# Interface mutations in a minibinder against a xylose isomerase-like TIM barrel protein

Target, a xylose isomerase-like TIM barrel domain-containing protein: MLANRLSISSWSLHRCLGPLRWTYWNTETKRQDTHIQDQPQELELLALPQEAARRGLRYLELCHFHFPSTTDEYLRELKQAFLAADIVFHTLLVDYGDISSPDEERRASDIRYLTEWVEIAAKSGARAIRIVAGEQPAGDVEATQRCGEALRQLQQAAAQLGVEIVTENFRELTSTLESWTRVMDTMEPGFRTIVDFGNLHFEEKLSGIAYGAPLAHSIHAKPAYDENGELDTEDFARLLAVLRETNCDVPISVIFDREGDMWAGIEKIKQEILKN

Starting 66-residue minibinder: MRVFLKDREGKITELSEEEAEEKLKELKKSGQQSSQPYIPDALLQLGADFKSKRNDDFELLIVSEE

This is the structural model for those sequences.
Amino acid sequence: MLANRLSISSWSLHRCLGPLRWTYWNTETKRQDTHIQDQPQELELLALPQEAARRGLRYLELCHFHFPSTTDEYLRELKQAFLAADIVFHTLLVDYGDISSPDEERRASDIRYLTEWVEIAAKSGARAIRIVAGEQPAGDVEATQRCGEALRQLQQAAAQLGVEIVTENFRELTSTLESWTRVMDTMEPGFRTIVDFGNLHFEEKLSGIAYGAPLAHSIHAKPAYDENGELDTEDFARLLAVLRETNCDVPISVIFDREGDMWAGIEKIKQEILKN
Amino acid sequence: MRVFLKDREGKITELSEEEAEEKLKELKKSGQQSSQPYIPDALLQLGADFKSKRNDDFELLIVSEE
């Protein structure tokens, strides 16, 4: 039943969960740094699993920029919040890193940073961590090879911790079906990806979902909207039908990132998924 | 407020106020989507807040000057 697969991304609540703690590469200090962008705090991250359970969800994914702390104590509390609510923490999303970078110093530093987040994923009880494939141009084959090598290094670190490394059709290196396929082809069979509906160009949406669904770790179900702000239900139904035709059975994360009440936006998408 | 345009090839250019207004209207007509933003490290290093809006052809990075 689709209802048993429903998830949300914490991004679907990005105006409700407090500050966004963006990671960036600081070119002056040659290390990662943080920019804090304020957002209303209507719900604590530790309270999100219980709220998700109340709303009928079984799964959650969390963006790294919503973590107010990464201390062992906090991560233990977060893991306990998921367990108490009977919600599966299926993915920690790290929205930082260019493991495809030709700058060896930056790339090595990013791999060390991401390895720390693999450990954070393990300590907080996430089943998987999503690593961005890279910011290099989609046609850059050498960048693709650097990305694959970095992903395999991260897999080695993650294997001892019981955390799966996944990627996504997200950001430059995987911004086209061709380039996404090329990254996936650098990995051994069984390597999985998030399939994001909203990151596929219009001409590649159906074919991209058909390609990605057999390889999916999870789905980001992000609908299109028309010029009046209404959800394009016919388009969304077509995308969901591709999932059904591939017998894809992984978690489906509702992605809402438009203006307005975020829970109301999530509910509308959830109801469209359940109609299919 | 500063607005940057990123095209499908990844090229980023800063827009004038008039250009930004026209691109925002174009986004509305094409079924604008908010997006989890791609934010260049240089913009984050400046400490500015931002948001992103896009369609199939381009993304606007809207940076708060405050």

The site comprised an aromatic pocket (target W11, F65 and F170), adjoining strands (target W22–N26 and H35–Q37) and a polar rim (including target E172, E203, K222 and D257–E259). The binder's central loop lay across the pocket, with its second helix against the strands.

All structures and outcomes were computed; binding was never measured. Each round started from the reference, the best design up to that point. Residues belong to the binder unless assigned to the target.

## The second helix and peripheral loops

Round 1 introduced G47I/D56N. G47 had grazed target H35, while D56 lay against target H201 and F202, hydrogen-bonding to the latter's backbone. The calculation strongly disfavored the pair. No reliable binding mode emerged; the loop may need glycine's flexibility, but neither mutation was tested alone.

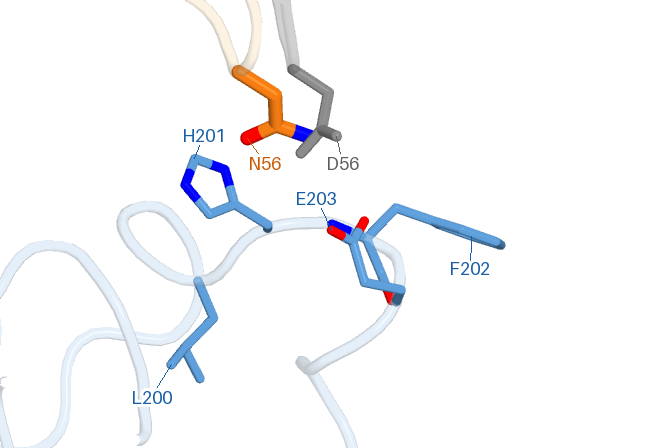
D56N overlaid on the earlier pose, with the old side chain gray, the new one orange and target L200–E203 blue. Only one of the repeated predictions is pictured each time, with dashes for its possible hydrogen bonds; a bond that most other predictions lack is treated as absent in the text.

In round 2, Q45M/A48V replaced a glutamine that contacted target Y24 and hydrogen-bonded to target N26 and T27, and an alanine whose backbone bonded to target H35. The modelled interface improved, and this variant became the reference. M45 rested against target Y24, N26 and E28, and V48 kept the backbone bond. Added nonpolar surface may have outweighed the lost hydrogen bonds.

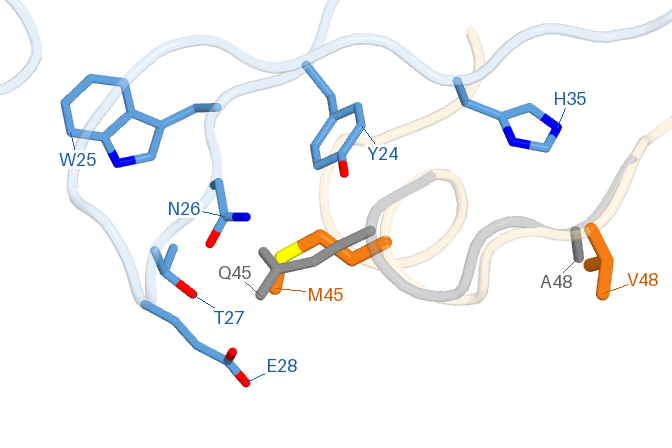
Q45M/A48V beside target Y24–E28 and H35.

## The central loop and aromatic pocket

Round 3 tested K25E/Q36S/I62V. Of these positions, only Q36 had steady contacts, touching target W11 and hydrogen-bonding to target D95 and D257. The combination was predicted to strengthen binding and was carried forward. S36 only skimmed the pocket, while G31, Q32 and S34 gained hydrogen bonds to the rim. A smaller residue perhaps let the loop resettle, although the other mutations may have contributed.

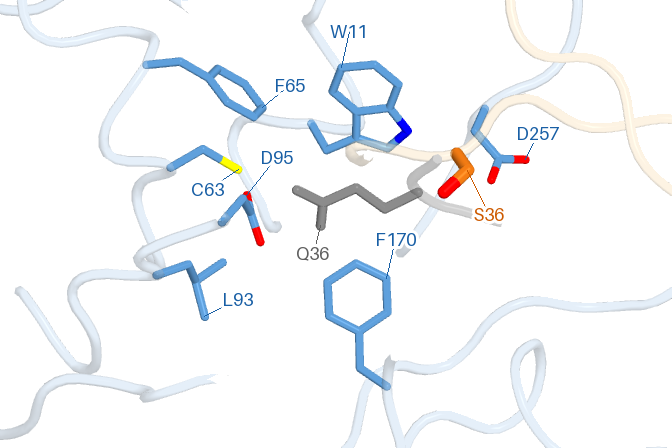
Q36S near target W11, D95, F170 and D257.

Round 4 combined Q32Y with the reversions S36Q/V48A. Q32 had bonded to the backbone of target Y225, S36 had brushed the pocket, and the V48 backbone had bonded to target H35. The modelled interface deteriorated sharply. The binder could not be placed with confidence, leaving the cause unresolved.

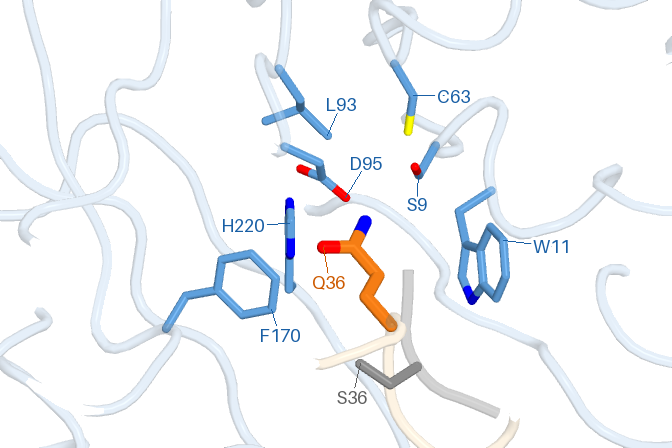
S36Q with target W11, D95 and F170.

S34Y/Y38Q, in round 5, altered a serine hydrogen-bonded to target K222 and a tyrosine that touched target F170 and bonded to target E135 and R171. The pair was predicted to destabilize the complex severely. Y34 leaned on target K222 without bonding, Q38 retained only target R171, and nearby loop hydrogen bonds disappeared. Either added bulk at 34 or loss of the ring at 38 could have been responsible.

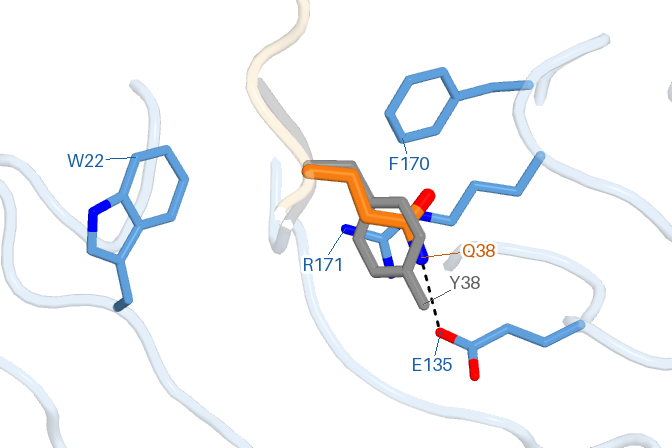
Y38Q among target E135, F170 and R171.

Round 6 applied Y38F/D49T, removing that tyrosine's hydroxyl and replacing an aspartate that contacted target H35 and Q37. Predicted binding weakened greatly. T49 preserved those contacts, although F50 lost its backbone bond to target Q37. F38 packed broadly but made no hydrogen bonds to target E135 or R171, suggesting that these charged neighbors may suit a hydroxyl-bearing ring.

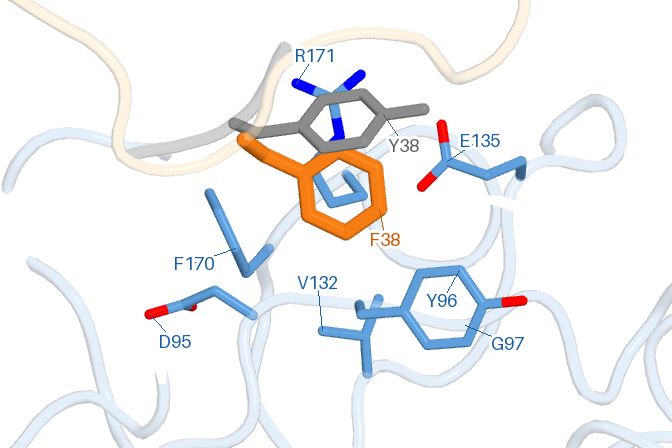
Y38F with target D95, Y96, E135, F170 and R171.

## The helix against the target strands

Round 7 introduced S36I/M45Q, changing the serine at the pocket and the methionine lying on target Y24, N26 and E28. It was heavily disfavored by the calculation. Q45 regained its bond to the backbone of target T27 and I36 met target F170, but Q32, S34 and S35 lost their previous hydrogen bonds to target Y225, K222 and W11, respectively. The branched isoleucine may have displaced the loop.

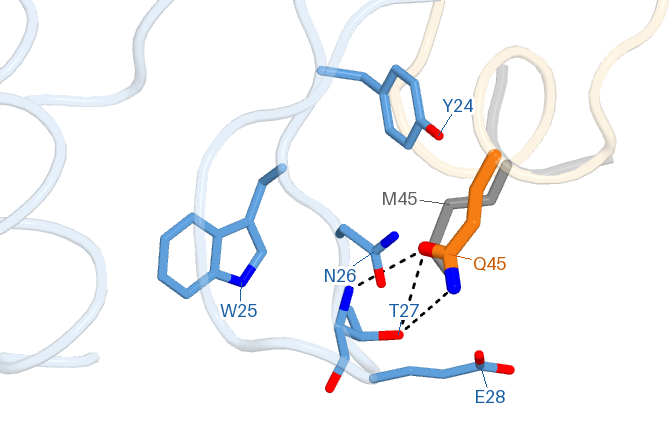
M45Q alongside target Y24–E28.

In round 8, E9H/M45G/V48L changed the same methionine, a glutamate marginally touching target E172, and the valine bonded to target H35. The modelled interface deteriorated. H9 had no lasting contact, L48 kept the backbone bond, and G45 scarcely reached target Y24. Lost packing and glycine's low helix propensity were plausible causes.

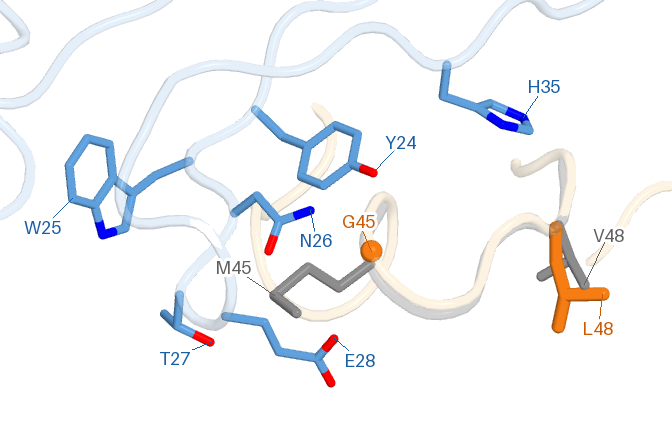
M45G/V48L near target Y24–E28 and H35.

Round 9 tested K6M/D41T. K6 had formed a salt bridge with target E172, and D41 another with target R106 while resting on target Y24 and W25. These mutations were predicted to weaken binding substantially. No dependable pose was obtained, so a role for either missing salt bridge remained an inference.

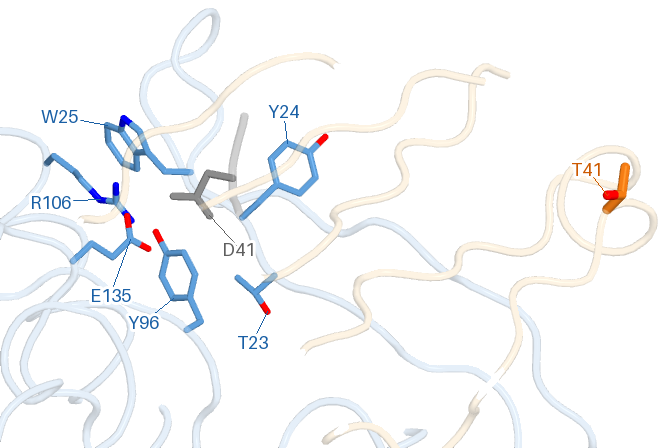
D41T overlaid on the earlier pose, near target Y24, W25 and R106.

## The polar rim

Round 10 made K51E/E59M, at two strand positions without persistent target contacts. The calculation favored this variant, which became the reference. Neither new residue engaged the target, but salt bridges formed from R8 to target E203 and from K53 to target E259, and R54 bonded to the backbone of target G198. The effect was presumably indirect, perhaps through repositioning of the binder's strands.

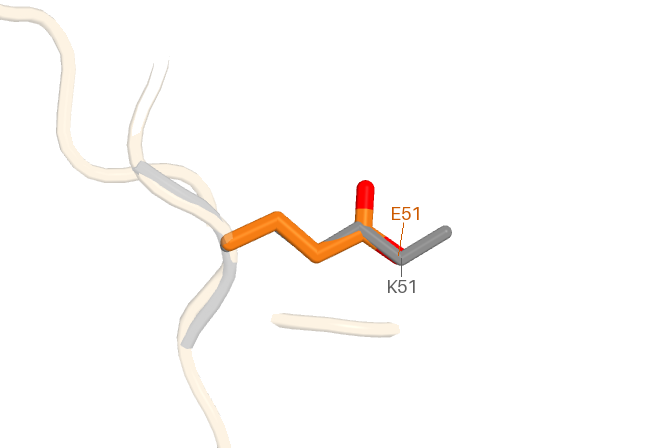
K51E, with no target residue near enough to be drawn.

R8Q/G47S followed in round 11. R8 had lain against target H201 and paired with target E203, whereas G47 hardly touched target H35. The modelled complex was markedly destabilized. Q8 lost both contacts, S47 added none, and the K53 salt bridge disappeared. Loss of charge pairing was a likely contributor, although replacing glycine may also have mattered.

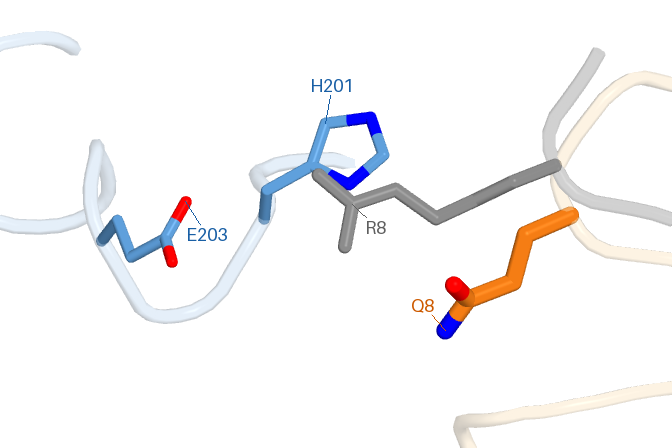
R8Q beside target H201 and E203.

## Nonpolar contacts of the helix and central loop

Round 12 introduced S36I/M45P, where serine had skimmed the pocket and methionine had covered target Y24, N26 and E28. Predicted binding was much weaker. Both replacements made only glancing contacts, and I39 lost target W22. Proline, which lacks a backbone NH, may have distorted the helix, with a possible further cost from I36.

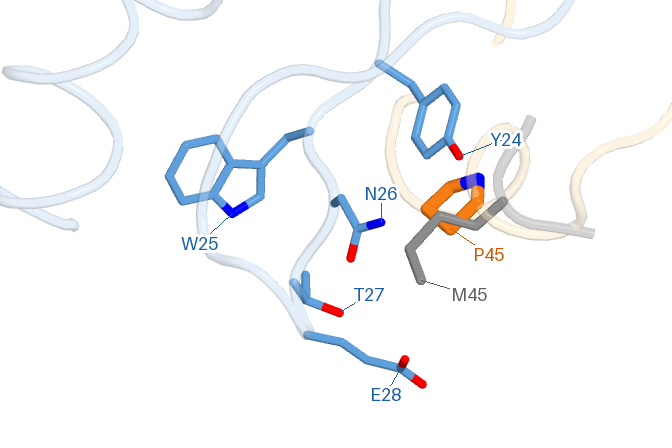
M45P next to target Y24–E28.

Round 13 tested S36I/L44I, changing that serine again along with a leucine nestled against target W22, Y24 and H35. The modelled interface deteriorated considerably. I44 no longer reached target W22, and although I36 contacted target W11 and F170, neighboring loop hydrogen bonds were lost. Every S36I variant lost the bond from Q32 to target Y225, hinting at a shared disturbance of the loop.

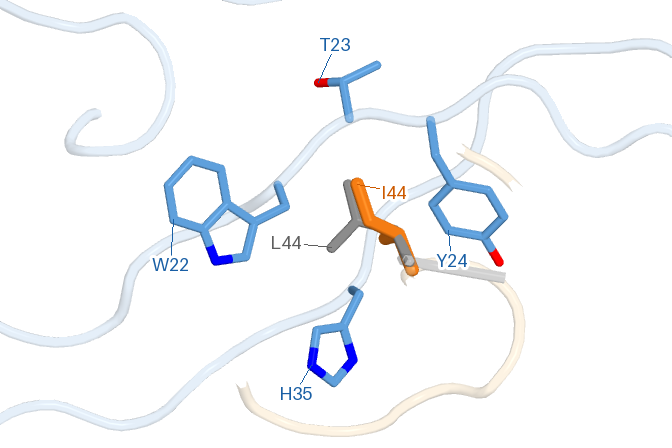
L44I among target W22, Y24 and H35.

In round 14, Q33D/P37V replaced a glutamine whose backbone bonded to target R258 and a proline seated on target W11, F65 and F170. The pair was strongly disfavored by the calculation. V37 kept the aromatic contacts, but D33 lost the backbone bond and Q32 its bond to target Y225. The loop may depend on proline's rigidity, though Q33D could equally have unsettled it.

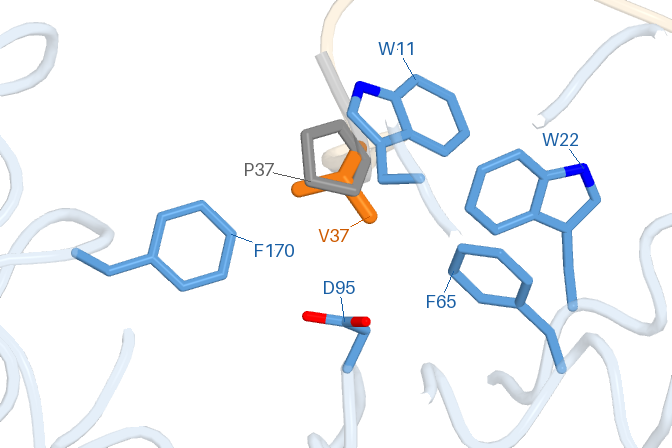
P37V with target W11, F65, D95 and F170.

Round 15 applied S34D/P37R to the serine bonded to target K222 and the same pocket-bound proline. A large destabilization of the complex was predicted. D34 formed salt bridges with target K222 and R258, and R37 with target D95, but they also approached like charges at target D257 and R130, respectively. Repulsion and the cost of burying charge probably outweighed the new pairs.

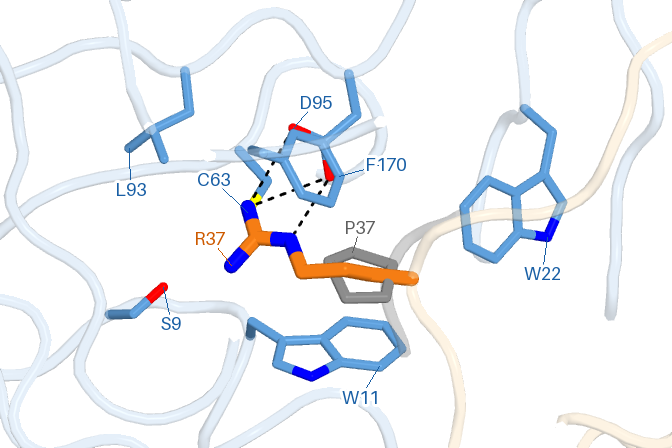
P37R near target W11, D95 and F170.

## The interface as a whole

The best design came from round 10. It carried K25E/Q36S/Q45M/A48V/K51E/E59M/I62V, had a confidently modelled interface and was strongly favored over the start.

Final sequence: MRVFLKDREGKITELSEEEAEEKLEELKKSGQQSSSPYIPDALLMLGVDFESKRNDDFMLLVVSEE

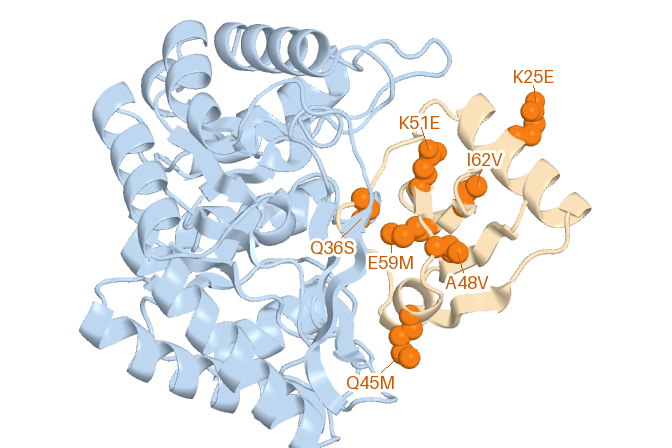
The final complex, with the target pale blue, the binder pale orange and the mutated side chains as orange spheres.

Because mutations always came in groups, preferences at single positions remained inferences. At the pocket, the predictions favored small serines at 34 and 36, proline at 37 and tyrosine at 38. Along the target strands, they favored nonpolar I39, L44 and M45, followed by glycine at 47 and valine at 48. The preferred charges were complementary: D41 faced target R106, while K6, R8 and K53 faced target E172, E203 and E259. The predictions argued against bulk at 34 or 36, charge at 37, glycine or proline at 45, and removal of the salt-bridging side chains at 6, 8 and 41.